# Side chains at a nanobody's interface with an AsnC family regulator

The target is an AsnC family transcriptional regulator from Rhodobacterales, and the sequence used here may be just one domain of it. The binding site runs from a helix through a loop into a strand, with a few additional residues from earlier in the chain.

Target sequence: MRCVFVQFRCMPGKTYEVADAIYDREVVSELYSTSGDYDLIAKVYVPADQDVGRFLSENLFDIPGIQRTLTTMTFKAF

The binder is a nanobody (VHH), starting from this sequence: QVQLQESGGGLVQPGGSLRLSCAASGFTISSAAMSWVRQAPGEGREWVSFIRARDGKTWYADSVKGRFTIARDNVKNTLYLLMDSLKSDDTAVYYCAKTVLGPDGDLDLYWGQGTQVTVSS

Predicted complex (target, then binder):
């Protein structure tokens, strides 16, 4: 399993609905609302044998109300 | 080259109907998730409707449920928004948008130019 962080910018007024849909996909261990350019940040576990972009698009990016995402790869947990 | 060209907007009376079209080129309409988004004067963009690529499942904003229908025609490579029971609050520029994946796999939206819908007596 590979850990990545995904930030979501949602359409105005859609953040709560997007968050609920993200949790329902059961691929996210933690999900938070954030300040700044993005509205949500999710900690996502991706199977080591899968392409990260494909995994995210198949599991998370077909949720209505997402305007933009930013994925941050991680290397080491301290 | 991806292009989206909206049409079908116009002036309509309350209670009226319109069909908006979004002609797509540079991709197959069924290969991407598609949205309708609207923007009234002085307002932010409001999501209206969404159609999922793989199975064509649809979603609607609460403000338009039961009145608007999103559909796609794979032969004409065109996205539609069928709008019934129009109200003055529906007055806006309507945009179609294509979900795109950037080179790093992240989601963004590609926007058309928009078509004006005006609902007034």
């Amino acid at each position: 399993m590979r850990c990545v962080f995904v930030q979501f910018r949602c359409m105005p007024g859609k953040t709560y609905e997007v968050a609920d849909a993200i949790y329902d996909r059961e691929v996210v261990s933690e999900l938070y609302s954030t300040s700044g350019d993005y509205d949500l940040i999710a900690k996502v576990y991706v199977p080591a044998d899968q392409d990260v972009g494909r995994f995210l698009s198949e599991n998370l990016f077909d949720i209505p109300g997402i305007q933009r995402t930013l994925t941050t790869m991680t290397f080491k947990a301290f | 080259q991806v292009q989206l060209q909206e049409s079908g907007g116009g002036l309509v009376q309350p209670g009226g109907s319109l069909r908006l079209s979004c002609a797509a080129s540079g991709f197959t309409i069924s290969s991407a998730a598609m949205s309708w988004v609207r923007q009234a004067p002085g307002e932010g963009r409001e999501w209206v409707s969404f159609i999922r690529a793989r199975d064509g499942k649809t979603w609607y904003a609460d403000s338009v449920k039961g009145r608007f229908t999103i559909a796609r025609d794979n032969v004409k490579n065109t996205l539609y928004l069928l709008m019934d029971s129009l109200k003055s609050d529906d007055t806006a520029v309507y945009y179609c948008a294509k979900t795109v994946l950037g080179p790093d796999g992240d989601l963004d939206l590609y926007w058309g130019q928009g078509t004006q819908v005006t609902v007034s007596s």

Numbering is sequential along each chain and follows no antibody scheme. All structures and binding outcomes here come from computational prediction, with none measured.

In the starting model, the nanobody's CDR3 lies along the target strand from Q67 to T71 and reaches target F61. CDR2 meets the target loop at D62 and P64, while framework residues V37 and W47 rest against target M11. Each candidate makes one substitution in the incumbent, the best design so far, and is compared with it.

## D106N

Replacing this CDR3 aspartate with asparagine is predicted to strengthen binding, and the candidate becomes the incumbent. D106 touches target T69, L70 and T71 and hydrogen bonds to both threonines. N106 keeps only the L70 contact and a hydrogen bond to the T71 backbone.

The shorter contact list does not explain the gain. Possibly a neutral amide costs less to remove from water than a carboxylate of the same shape.

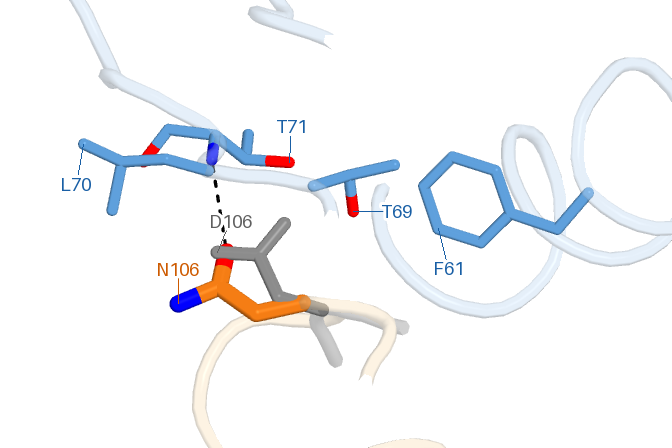
Binder D106N near target T69, L70 and T71, with the old side chain gray, the new one orange and target residues blue. The close-ups each come from a single predicted structure, whose polar contacts are dashed; the discussion ignores those that don't recur across predictions.

## N106Y

Tyrosine at the same position brings a large predicted loss. Asparagine sits against target L70 and bonds to the T71 backbone, whereas this candidate has no reliable bound arrangement. The ring may be too bulky to lie so close to the strand.

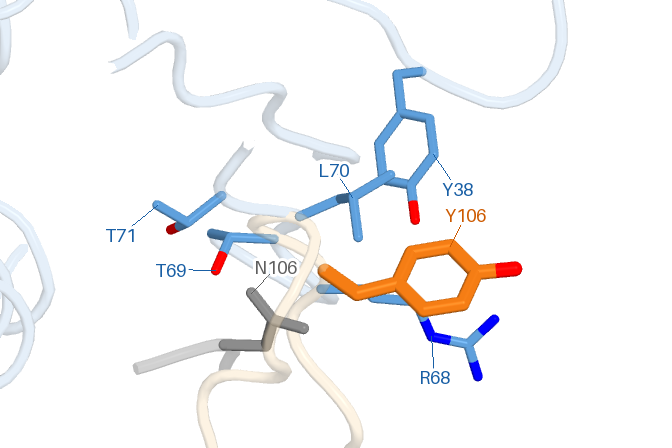
Binder N106Y laid onto the incumbent's pose, near target Y38 and R68 to T71.

## N106S

Serine is computed to be strongly unfavorable, and the nanobody can no longer be placed with confidence. A hydroxyl can form hydrogen bonds, but this shorter side chain may be unable to reach the target's T71 backbone and touch L70 as asparagine does.

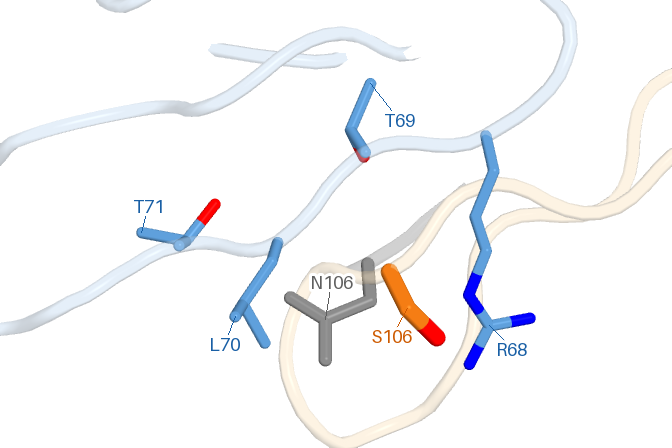
Binder N106S beside target R68, T69, L70 and T71.

## L107V

Valine at the next CDR3 position is predicted to weaken binding. L107 contacts target F61, I66, R68 and T69, and its backbone pairs with that of T69. The valine model is too uncertain to show new contacts. Although still hydrophobic, valine is shorter and may fall short of F61 and I66.

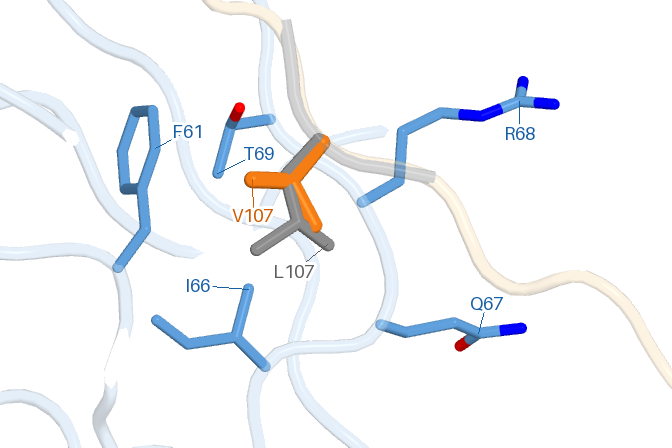
Binder L107V with target F61 and I66 to T69.

## L109S

This CDR3 substitution is predicted to destabilize the complex greatly. L109 lies against target Q67, and with serine no dependable pose emerges. Even a polar residue such as glutamine offers methylene groups to pack against, and serine may be too small to cover them.

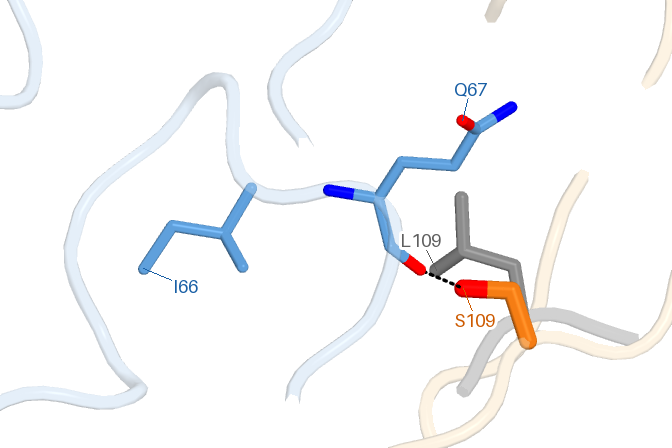
Binder L109S next to target I66 and Q67.

## N106L

Leucine is predicted to weaken binding sharply, leaving the bound position unresolved. It is close to asparagine in size and could in principle touch target L70. However, its side chain cannot hydrogen bond to the target's T71 backbone, which may account for the loss.

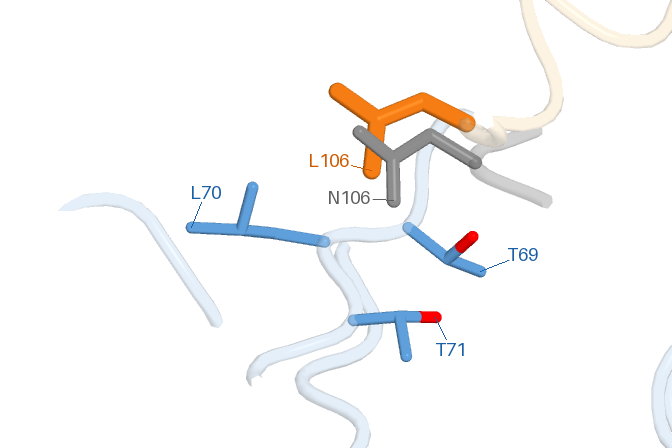
Binder N106L superimposed on the incumbent's pose, beside target T69, L70 and T71.

## L109H

A large predicted loss follows when histidine replaces L109. There is no trustworthy model of what takes the place of leucine's contact with target Q67. Histidine supplies the bulk that serine lacks, so size alone seems insufficient, and a flat, polar ring may fit poorly.

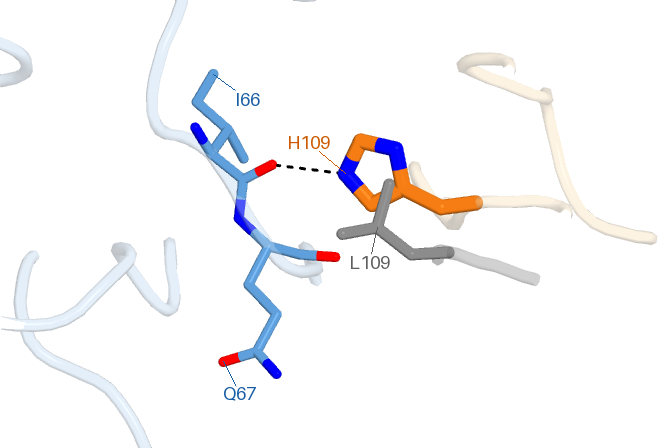
Binder L109H alongside target I66 and Q67.

## L107E

Glutamate is computed to be highly unfavorable and yields no convincing complex. The leucine it replaces touches target F61 and I66, both nonpolar. A carboxylate in that spot would probably give up its surrounding water with little compensation.

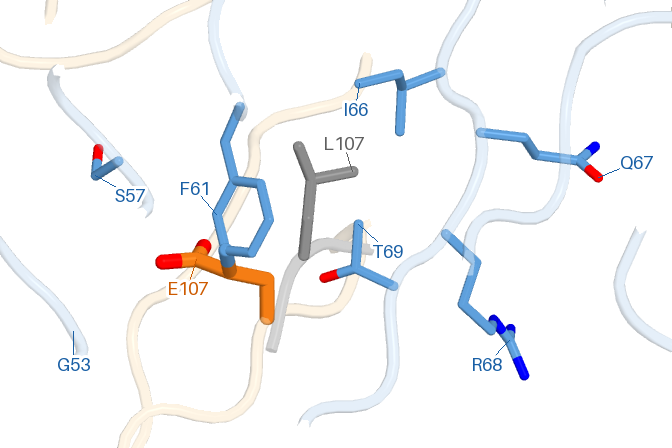
Binder L107E with target G53, S57, F61 and I66 to T69.

## R52H

In CDR2, histidine is predicted to weaken binding. R52 packs against target D62 and forms a salt bridge with it, despite lying near the positive charge of target R25. H52 still touches D62 and bonds to its backbone, and the backbone of binder A53 adds a hydrogen bond to D62.

These bonds apparently do not make up for the missing salt bridge. Framework contacts also disappear, with V37 leaving target M11 and W47 leaving target K14.

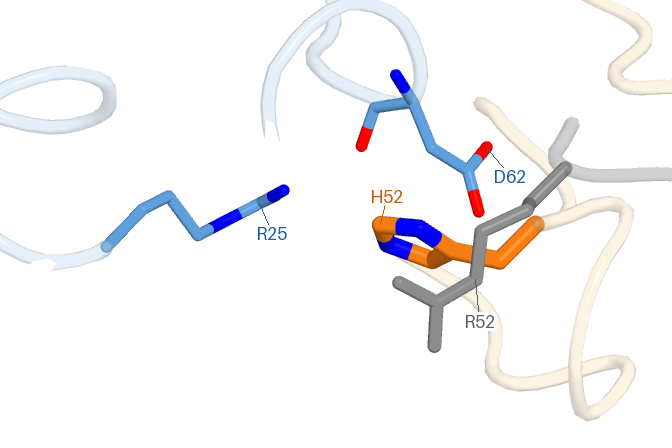
Binder R52H near target R25 and D62.

## L109R

Arginine is predicted to destabilize the complex severely. Leucine's packing against target Q67 gives way to an uncertain placement. Repulsion from target R68 is conceivable, but the serine and histidine results suggest a simpler reading, that this position prefers a nonpolar side chain.

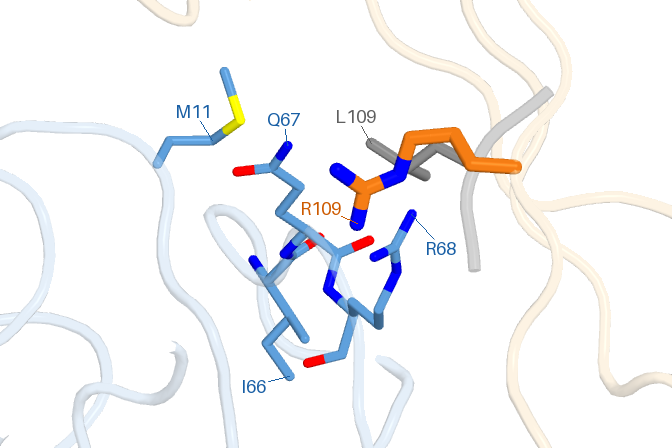
Binder L109R overlaid on the incumbent's pose, with target M11, I66, Q67 and R68.

## L107Y

Tyrosine gives a predicted loss. It retains leucine's contacts and backbone bonds, also touches target Q67, and hydrogen bonds to the backbone of target I66. The backbone of binder G105 gains a bond to target T71 as well.

These additions leave the result unexplained, though fitting a rigid ring here may carry a cost.

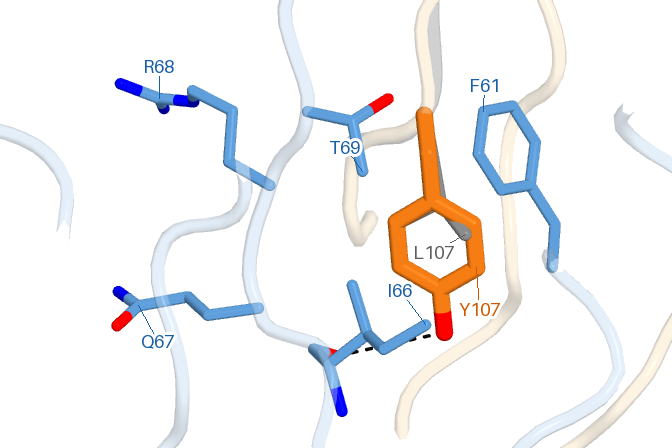
Binder L107Y among target F61, I66, Q67, R68 and T69.

## L107M

Methionine is predicted to stabilize the complex, and it joins D106N in the new incumbent. Like leucine, M107 touches target F61, I66, R68 and T69 and keeps the backbone bonds to T69.

Binder G105 gains a backbone bond to target T71, but that also happens with tyrosine, so it cannot be the whole explanation. Methionine's flexible, unbranched chain may settle more easily against this largely nonpolar patch.

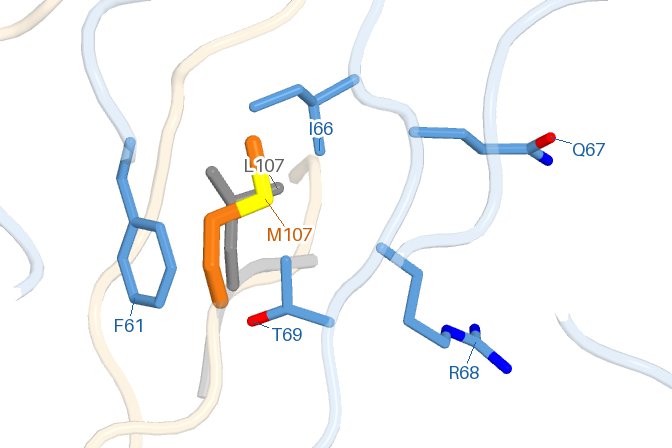
Binder L107M against target F61 and I66 to T69.

## N106Q

Lengthening asparagine to glutamine is computed to be very unfavorable, with no reliable pose to inspect. The amide remains, but an extra methylene may push it past the point where it can bond to the target's T71 backbone while staying against L70.

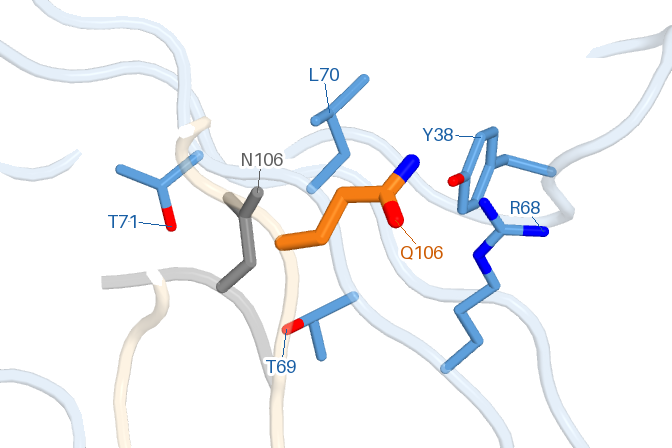
Binder N106Q near target Y38 and R68 to T71.

## F50N

This CDR2 substitution produces a large predicted loss. In the incumbent, the F50 ring spreads over target D62, I63 and P64. N50 trades that packing for a hydrogen bond to the D62 backbone, which suggests that covering the loop is worth more here than a polar link to it.

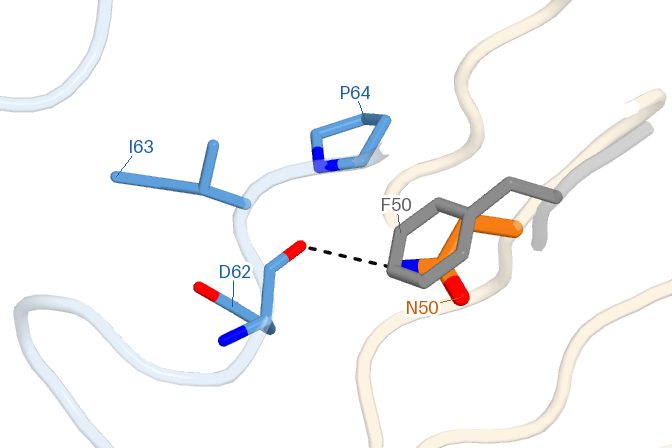
Binder F50N facing target D62, I63 and P64.

## A33N

Asparagine in CDR1 is computed to be favorable and is carried forward with D106N/L107M. A33 has no consistent contact with the target, while N33 reaches target D62 and packs against it. The longer side chain may fill unused space while remaining polar enough to suit a charged neighbor.

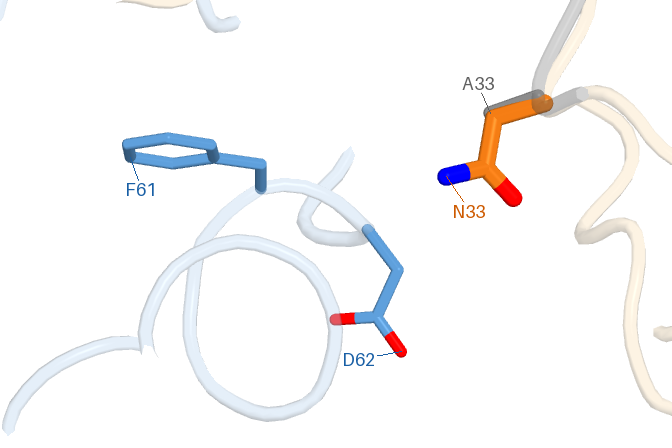
Binder A33N beside target F61 and D62.

## R52T

Threonine is predicted to weaken binding substantially. It only grazes target D62, and the salt bridge is gone. Binder N33 gains a bond to the target's F61 backbone and binder F50 picks up target I63, but binder W47 and L101 lose target K14 and G53, respectively.

As with histidine, any relief of repulsion from target R25 seems too small to offset the lost pairing with D62.

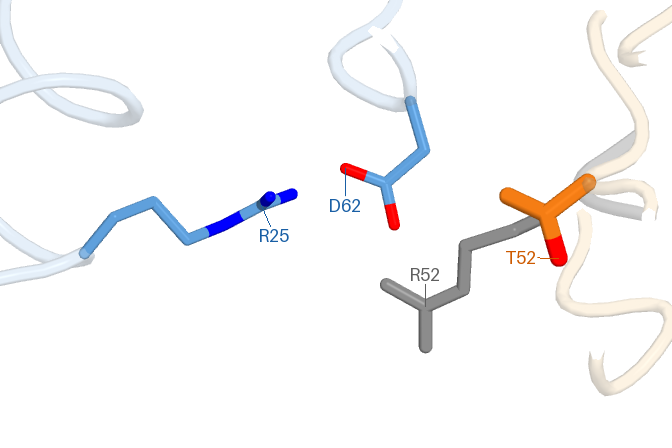
Binder R52T with target R25 and D62.

## T99I

Isoleucine at this CDR3 position is predicted to destabilize the complex markedly. Both side chains merely brush target F61, so the local contacts offer no explanation. Elsewhere, binder V37 loses target M11 and binder L101 loses target G53, hinting at a shift in how the nanobody sits.

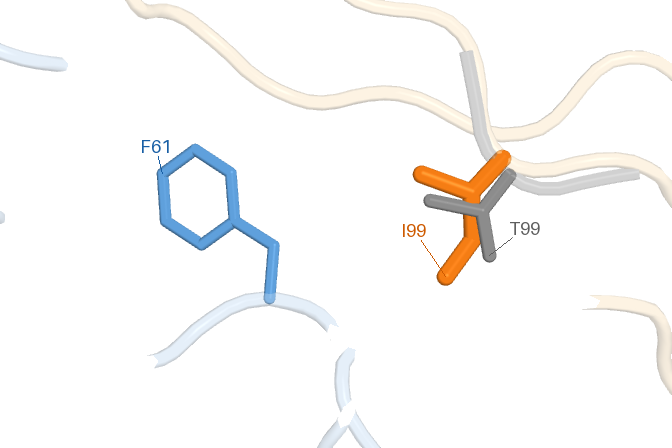
Binder T99I near target F61.

## N106H

Histidine brings a steep predicted loss. H106 still rests on target L70 but lacks asparagine's hydrogen bond to the T71 backbone. Since the packing survives, this candidate supports the idea that a well placed hydrogen bond matters at this position.

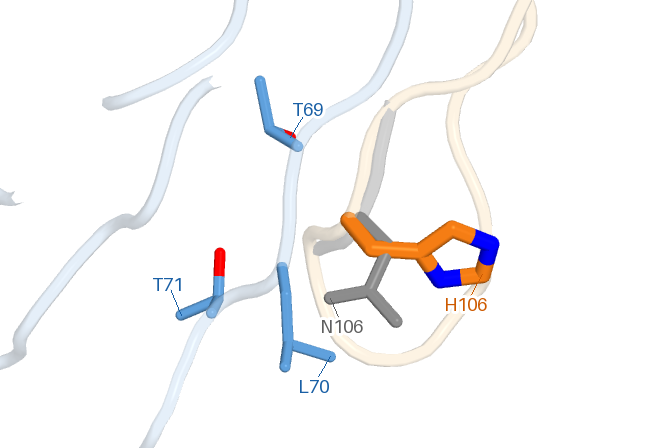
Binder N106H alongside target T69, L70 and T71.

## F50R

Swapping phenylalanine for arginine is computed to be strongly unfavorable. F50 covers target D62 and P64, whereas the arginine candidate cannot be positioned reliably. A positive charge near D62 might look attractive, but this result and F50N together suggest that the ring's nonpolar face matters more.

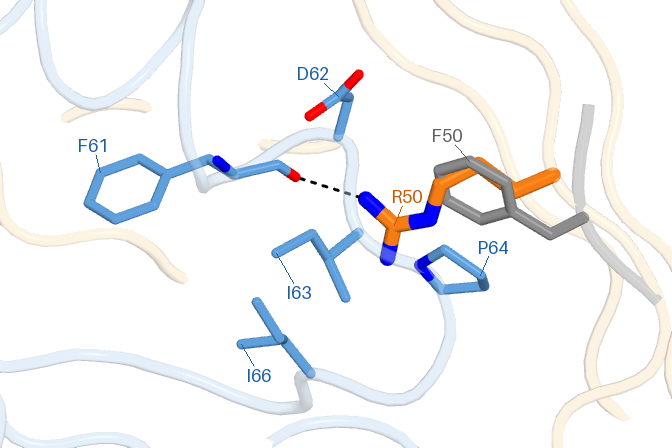
Binder F50R with target F61 to P64 and I66.

## D106N/L107M/A33N

The best design overall carries D106N/L107M/A33N. It shows a large predicted gain over the start, and its interface is modelled with confidence.

Final sequence: QVQLQESGGGLVQPGGSLRLSCAASGFTISSANMSWVRQAPGEGREWVSFIRARDGKTWYADSVKGRFTIARDNVKNTLYLLMDSLKSDDTAVYYCAKTVLGPDGNMDLYWGQGTQVTVSS

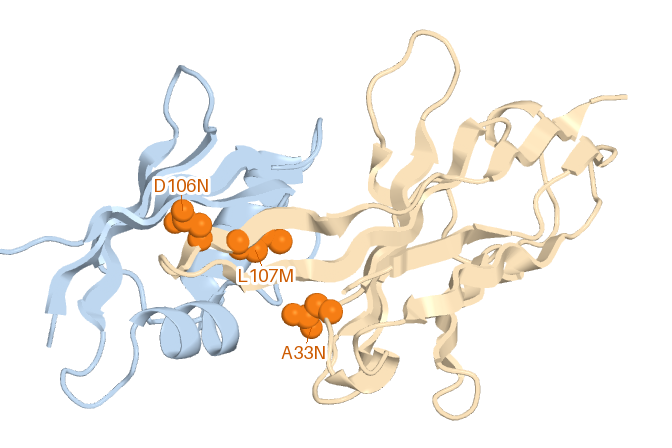
The whole final complex, with the target pale blue, the binder pale orange and the side chains changed by D106N/L107M/A33N as orange spheres.

## What this target wants from a binder

Along the target strand, the predictions favor a CDR3 whose backbone hydrogen bonds to T69 and T71. Binder position 106 does best with asparagine, which reaches the T71 backbone without carrying a charge. Position 107 favors a flexible hydrophobic chain against target F61 and I66, with methionine ahead of leucine. At 109, leucine against target Q67 far outranks every polar replacement tried.

At the target loop, the predictions favor surrounding D62 with a salt bridge from binder R52, packing from binder N33, and the ring of binder F50, which also covers target P64. Binder V37, W47, W59, L101 and D108 make further contacts, but their preferences are untested.

The predictions argue against changing the length or shape of residue 106, putting a short, aromatic or acidic side chain at 107, making 50 or 109 polar, removing the arginine at 52, or placing isoleucine at 99. Across these candidates, they favor a close fit of shape and chemistry over simply adding contacts.